Redesigning a minibinder against a bacterial universal stress protein

The target is a bacterial universal stress protein with this sequence: MSFQRILIAVDDDPIAAHAADVGIGLARSLQAQVALVHSIDPSPIFTPESGVEATELALRAAQEGARLMADFRAKLPAESHVLQFIPQGAPGDEIVRAAKEWEADLIVVGSHGRRGLTRTLVGSVAEAVMRKSPCPILVVRAKE

The starting minibinder is: SPPEDAEIYLVWADRDQLRAFRELFAAILERARERGDLASFLADIVAELERERARGGRMAIRIRGIESIEDLERLVAFLDRLLEQ

Here is the predicted structure of the unmutated complex.
Amino acid sequence: MSFQRILIAVDDDPIAAHAADVGIGLARSLQAQVALVHSIDPSPIFTPESGVEATELALRAAQEGARLMADFRAKLPAESHVLQFIPQGAPGDEIVRAAKEWEADLIVVGSHGRRGLTRTLVGSVAEAVMRKSPCPILVVRAKE
Amino acid sequence: SPPEDAEIYLVWADRDQLRAFRELFAAILERARERGDLASFLADIVAELERERARGGRMAIRIRGIESIEDLERLVAFLDRLLEQ
Repeated sequence: MSFQRILIAVDDDPIAAHAADVGIGLARSLQAQVALVHSIDPSPIFTPESGVEATELALRAAQEGARLMADFRAKLPAESHVLQFIPQGAPGDEIVRAAKEWEADLIVVGSHGRRGLTRTLVGSVAEAVMRKSPCPILVVRAKE
Repeated sequence: SPPEDAEIYLVWADRDQLRAFRELFAAILERARERGDLASFLADIVAELERERARGGRMAIRIRGIESIEDLERLVAFLDRLLEQ
């Protein structure tokens, strides 16, 4: 069986959620190992005037990321070993880094866009992954 | 009309990655034949067999509907033809 380590990017937006569902369904069908990755955007964490506020925002983002990961983890068999990466950084770069470190042989990511959006089929995160990925990529758009 | 389905893009950089996709869908096809039906996650997908150039020198195929085992057979055959080029 070709794909044995599938890295699935997860986020709380509907297209990312749908992409993760597709990736989980694929992984279950192939009995592949799964890693989930959710990158925390550092941009809202740093402001010159709000050092204490930045610490609170970082903590909240980490808690929300952990809850999101648990929700998707629950869709996989309880006995399976599912790696979970919650890095802080630019999402495209962190997804690629996780894929390299884990030696993923497939990345699944969501792309923004809808049936009927004619010009842009991929978002900035998916585009960055396509530019740098060490392995094949499955890009999923949500149903409208 | 029917509910809108997901669109999937298979994106690869070289022939080894394209072969990996071919092997993937061949394995899915084999299981679909054994079960007599498609895996449920494929029912939400609309396949359009269209070669697209992705950014960064990668190639892509848009998949817009895999509604039958015959559609999956066509996809695998299409990937075989790409590999022969």

All structures and binding effects here are computed predictions, and none comes from a laboratory measurement.

Round 1. Versus the starting design, F41V+A60S+R81E is predicted to bind worse. The replacements shrink a loop aromatic, add a hydroxyl to the third strand and reverse a charge in the second helix. Neither version has a reliable placement on the target, so contacts cannot explain the decline. The start remains the working design.

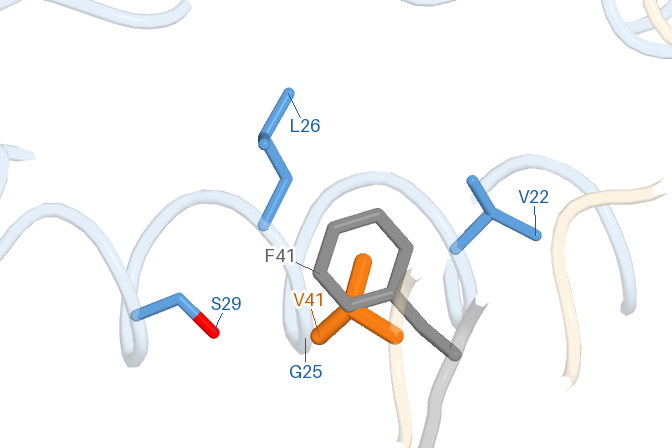
F41V near target Val22, Gly25, Leu26 and Ser29, with the old side chain gray, the new one orange and target residues blue. The close-ups each come from a single predicted structure, whose polar contacts are dashed; the description keeps to bonds found in a majority of the models.

Round 2. For the A6K+A20Q+R62P variant, predicted binding deteriorates. The first strand gains a charge and the first helix an amide, while proline removes a backbone hydrogen-bond donor from the third strand. That could disturb the fold, but there is no trustworthy complex to check.

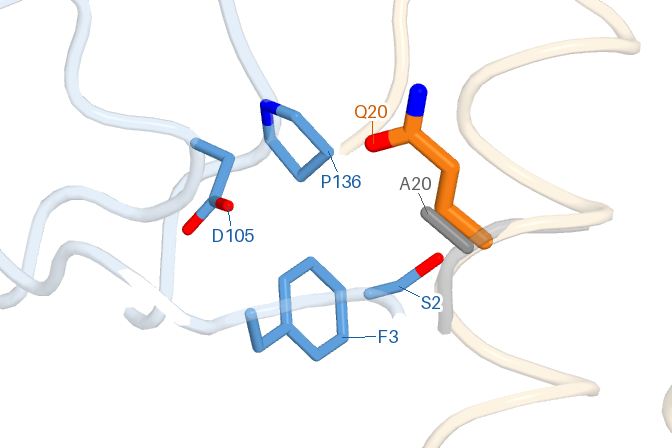
A20Q with target Ser2, Phe3, Asp105 and Pro136.

Round 3. Given A20I+F21N+R55K, modelled binding drops. The first helix gains a greasy side chain and loses its neighboring aromatic, while the second strand keeps its positive charge. The binder still finds no definite position.

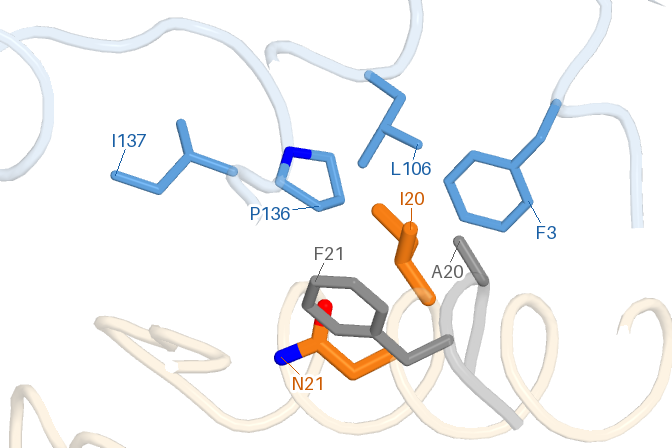
F21N and A20I with target Phe3, Leu106, Pro136 and Ile137.

Round 4. In this binder, E7S+F21Q+R55F reduces predicted binding. Two strand positions lose their charges and helical Phe21 turns polar. The docking stays too uncertain to single out a cause.

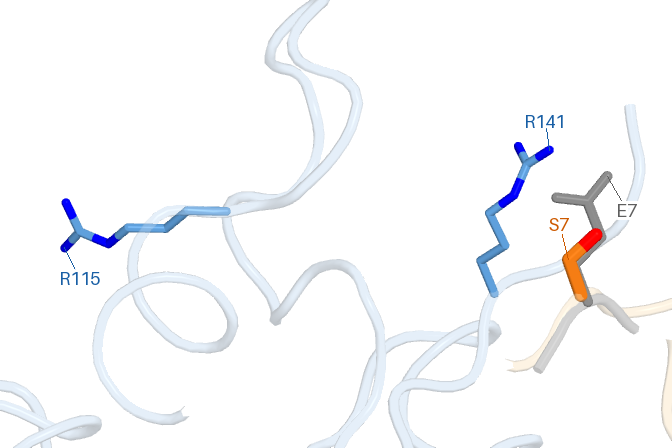
E7S with target Arg115 and Arg141.

Round 5. The computed verdict on V11A+Q17Y+F21L is an impaired binder. The first strand loses a branched side chain of the kind sheets favor, and the first helix gains one ring and loses another. Again no credible interface emerges.

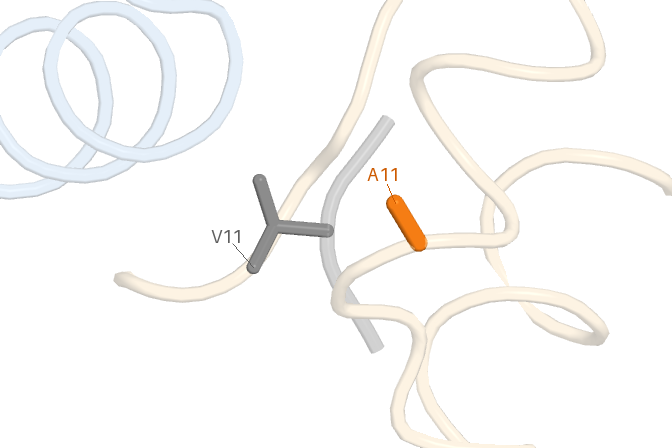
V11A, with the old binder laid onto the new pose and no target residue close enough to draw.

Round 6. Against the working design, E4D+F41V+V76I is expected to bind worse. Two loop residues get smaller and one in the second helix grows slightly. Each keeps its charged or hydrophobic character, and the unresolved complex offers no explanation.

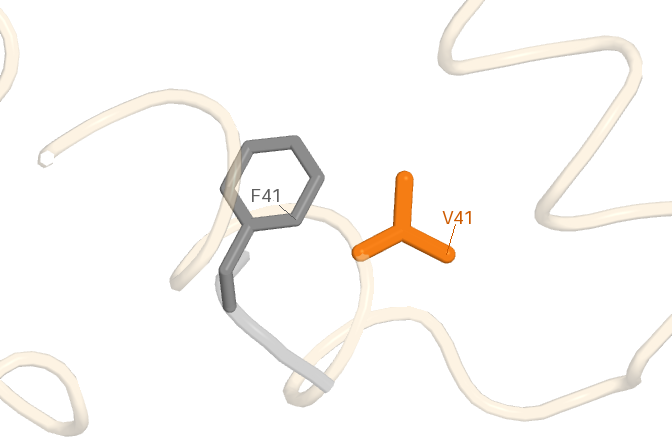
F41V, with the old binder laid onto the new pose and no target residue in drawing range.

Round 7. With Q17N+F41A+R58D, binding probably deteriorates in the model. This shortens a helix amide, removes a loop ring and reverses a charge on the third strand. The placement remains uncertain, and the starting sequence is still the working design.

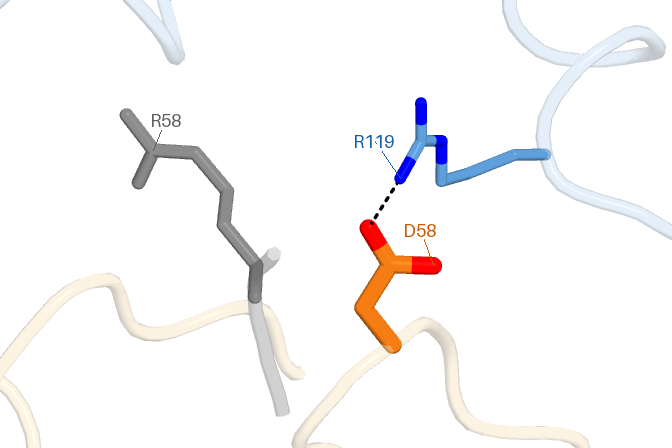
R58D beside target Arg119, with the old binder laid onto the new pose.

Round 8. Given A6Y+Y9L+R64K, predicted binding rises, and a well-defined complex appears. On the binder's first strand, Tyr6 rests against target Ile15, His18 and Val140. Leu9 forms a backbone hydrogen bond with target Val139 and lies against Val139 and Arg141, while loop residue Lys64 only grazes target Lys143.

The binder's first strand now pairs with the target strand running from Ile137 to Arg141. Leucine may fit that junction better than the larger tyrosine, although the three replacements cannot be separated. All three enter the working design.

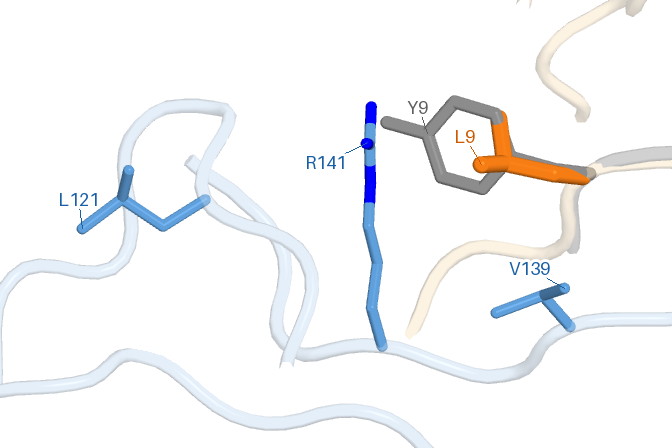
Y9L with target Leu121, Val139 and Arg141.

Round 9. In this binder, V11Y+Q17Y+F21W sharply reduces predicted binding, and the defined placement is lost. Binder Val11 had bonded to the backbone of target Ile137 and packed against Met130 and Ile137. On the first helix, Gln17 had touched target Cys135 and Pro136, and Phe21 had covered Leu106, Pro136 and Ile137. Enlarging all three plausibly overcrowds this closely fitted patch.

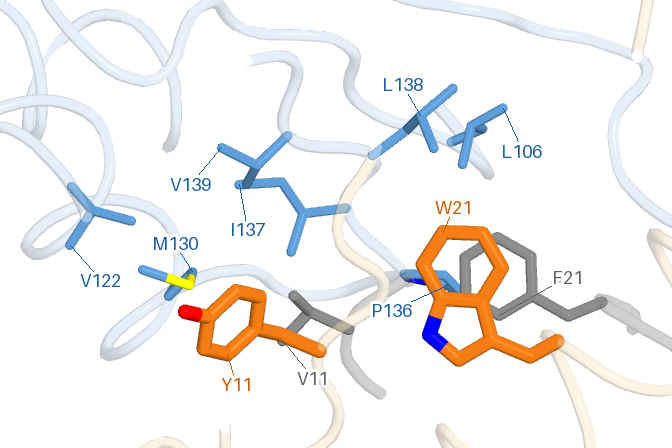
F21W and V11Y with target Leu106, Met130, Pro136 and Ile137.

Round 10. The predicted verdict on D5S+E7G+R31T is a roughly equivalent binder. Binder Ser5 and Gly7 retain the backbone hydrogen bonds to target Lys143 and Arg141, but side-chain packing there disappears, along with Glu7's salt bridge to Arg141. Thr31 loses the bond that Arg31 made from the first helix to the backbone of target Ser29, while binder Arg55 picks up target Met130.

Backbone pairing may therefore matter more than side chains at this end of the strand. The working design is unchanged.

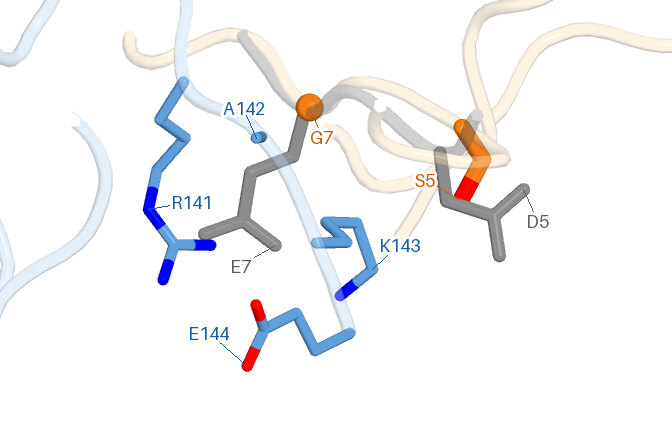
E7G and D5S with target Arg141, Ala142, Lys143 and Glu144.

Round 11. Versus the working design, E7D+L9W+F41V is predicted to bind far worse, with no dependable docking left. Binder Glu7 and Leu9 had paired with target Arg141 and Val139, and loop residue Phe41 had leaned on target Gly25 and Leu26. A bulky tryptophan in the middle of the strand pairing is a reasonable suspect, since the unplaced starting design also had an aromatic there, but it is not tested alone.

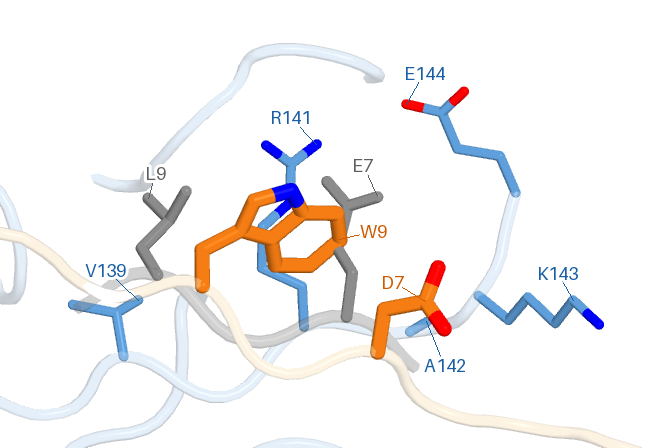
L9W and E7D with target Val139, Arg141 and Lys143.

Round 12. For the E7D+A20M+R58Y variant, modelled binding deteriorates. Binder Asp7 keeps the backbone bond and salt bridge to target Arg141 but no longer reaches Lys143. Met20 adds target Pro136 to the Phe3 contact that alanine made. On the third strand, Tyr58 lies against target Met130 and Arg131 but gives up Arg58's hydrogen bonds to the backbone of Met130 and Ser133.

Arginine's long, donor-rich side chain suits exposed carbonyls near a helix end, so losing it may outweigh the added packing. The variant is dropped.

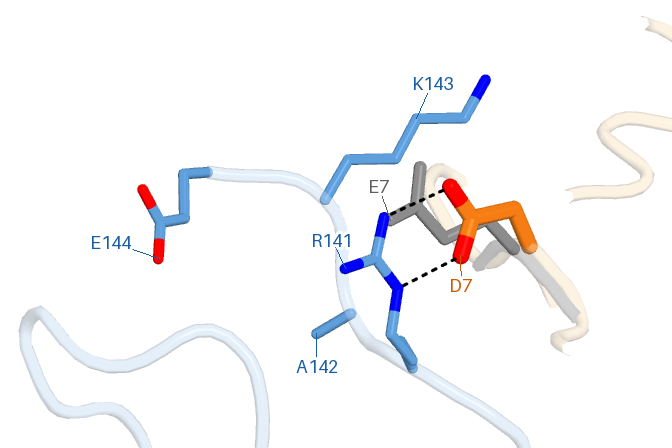
E7D with target Arg141, Ala142, Lys143 and Glu144.

Round 13. Given E4D+E23D+A39P, computed binding rises. Loop positions 4 and 39 make no lasting target contact before or after, and shortening helical Glu23 removes only a faint touch on target Met1. Binder Pro3 newly meets target Ala142. These contacts hardly explain the gain, though proline might stiffen its loop. All three replacements are carried forward.

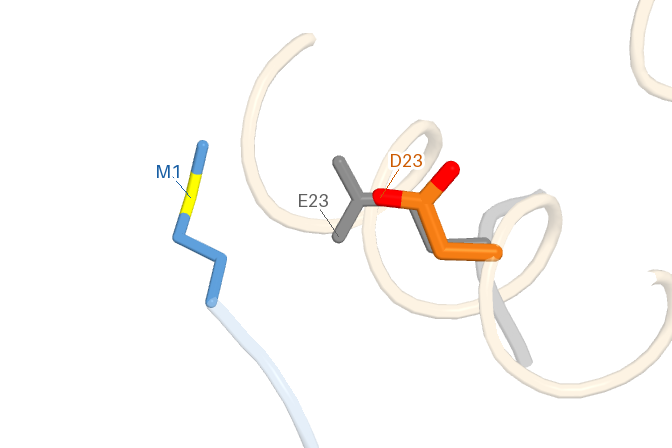
E23D with target Met1.

Round 14. In this binder, E7H+K64L greatly reduces predicted binding. Binder His7 preserves the backbone pairing with target Arg141, adds a hydrogen bond to it and touches Lys143, but the salt bridge is gone. Leu64 loses the contact Lys64 had with target Lys143, while binder Tyr6 gains Ala142.

Round 10 tolerated losing the same salt bridge, so that alone is an unlikely explanation. Removing Lys64 or fitting a ring at position 7 may be the costlier change. Neither replacement is kept.

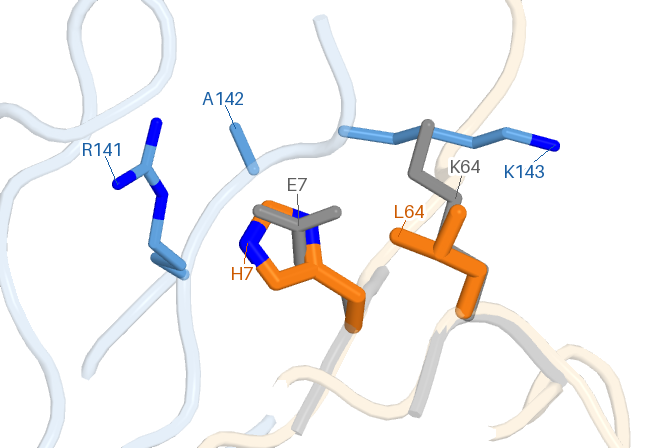
E7H and K64L with target Arg141, Ala142 and Lys143.

Round 15. The modelled verdict on D5Y+F21V+L24M is a binder of about equal strength. Binder Tyr5 keeps Asp5's backbone bond and packing with target Lys143. Val21 retains target Pro136 but loses Phe3 and Leu106, while Met24, a helical turn away, keeps Phe3 and Leu30 and trades Leu26 for Leu106.

Elsewhere, binder Ile28 gains target Leu30, Asp4 and Tyr6 add contacts near the target's C-terminus, and Leu9 loses Arg141. Flexible methionine may cover some of the hydrophobic surface that the smaller valine leaves. The working design stays as it is.

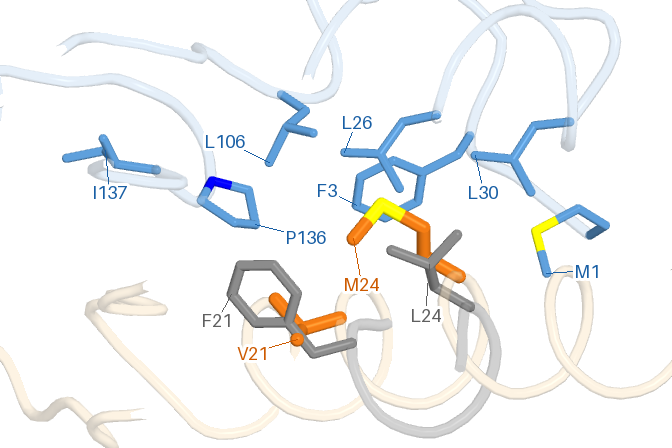
L24M and F21V with target Phe3, Leu26, Leu30, Leu106 and Pro136.

Round 16. Against the working design, A27G+R55P is expected to bind better. Position 27, in the first helix, stays out of steady contact. On the second strand, Pro55 gives up Arg55's salt bridge to target Glu127 but keeps the packing on Glu127 and Met130 and adds Arg131. A compact, uncharged ring may sit more comfortably beside that positive residue, though Gly27 could also contribute.

Binder Ala20 and Arg58 gain packing on target Met1 and Ser133, respectively, Leu9 loses its packing on Val139, and Arg31 shifts its bond from the backbone of Ser29 to the side chain. Both replacements join the working design.

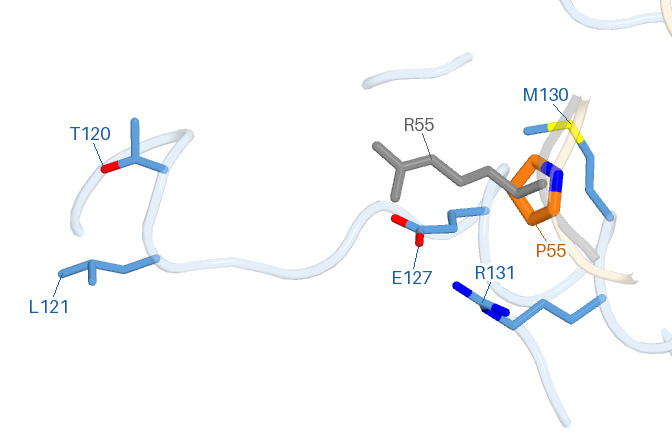
R55P with target Glu127, Met130 and Arg131.

Round 17. For the I8Q+A20Q+F41A variant, predicted binding deteriorates. Binder Gln8 still touches target Leu138, but puts a polar amide where isoleucine offered a hydrophobic match. Gln20 meets target Pro136 instead of Met1 and Phe3, and Ala41 keeps only Gly25 from Phe41's patch of Val22, Gly25 and Leu26.

Among other shifts, binder Phe21 trades target Phe3 for Ile137, Leu24 loses Leu26 and Arg31 releases Ser29, suggesting that the first helix sits differently. The variant is not kept.

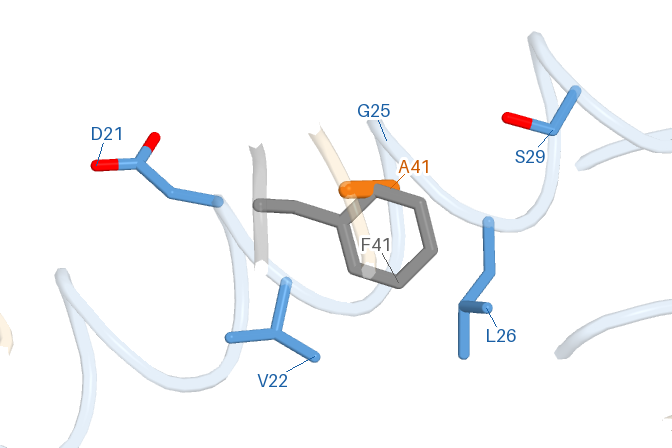
F41A with target Val22, Gly25, Leu26 and Ser29.

Round 18. Given A20Q+F41A+L79I, predicted binding rises. Binder Gln20 now lies against target Ser2 and Phe3, Ala41 has no steady target contact, and Leu9 regains its packing on Val139. Position 79, in the second helix, stays off the interface.

This variant shares two replacements with round 17 but keeps Ile8, which points to I8Q as the likely liability there. An indirect benefit from L79I is also possible. All three replacements are kept.

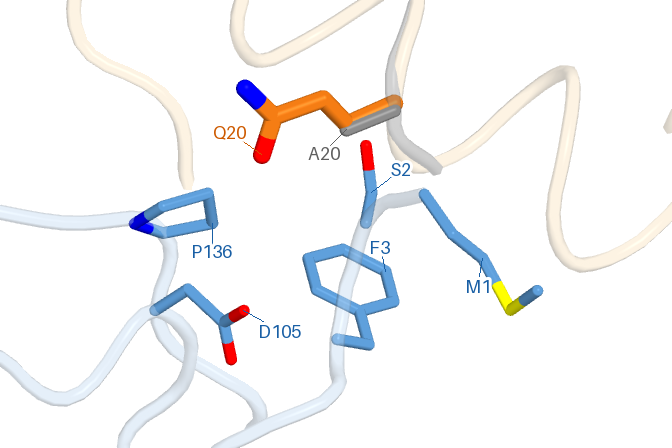
A20Q with target Met1, Ser2, Phe3 and Pro136.

The best design overall combines the replacements from rounds 8, 13, 16 and 18. It has a confidently modelled interface and is predicted to bind far better than the start: SPPDDYEILLVWADRDQLRQFRDLFAGILERARERGDLPSALADIVAELERERAPGGRMAIRIKGIESIEDLERLVAFIDRLLEQ

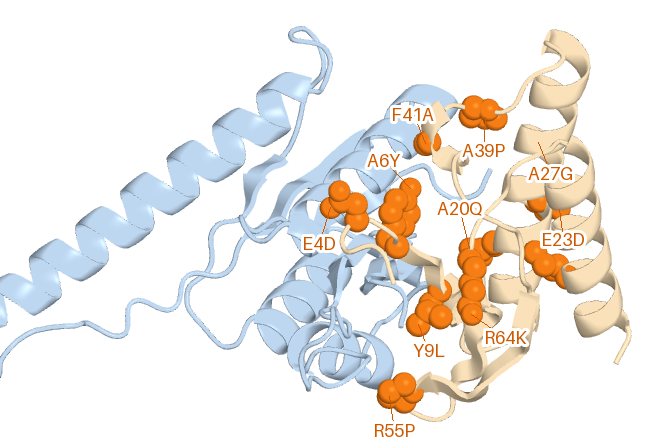
The final complex, with the target pale blue, the binder pale orange and side chains that differ from the start as orange spheres.

The predictions favor a binder that pairs a strand with the target's C-terminal segment, using the backbone of positions 5, 7, 9 and 11 against target Lys143, Arg141, Val139 and Ile137. Moderately sized hydrophobic side chains suit this strand's core: binder Ile8 and Leu10 on target Leu138, Leu9 on Val139, and Val11 on Met130 and Ile137. Binder Tyr6 covers target Val140.

Beside the strand, the models favor hydrophobic residues at binder positions 21 and 24, over target Phe3, Leu26, Leu30, Leu106 and Pro136, with glutamines at 17 and 20 along the rim. Pro55 and the hydrogen-bond donor Arg58 suit the region around target Met130, and Lys64 reaches target Lys143. Binder Glu7 and Glu52 complement target Arg141, although the Glu7 salt bridge appears dispensable, as does the ring at position 41.

The predictions argue against large aromatics at positions 9 and 11, a polar residue at 8, and giving up Arg58 or Lys64. Each of those warnings comes from replacements made in combination, so it remains an inference.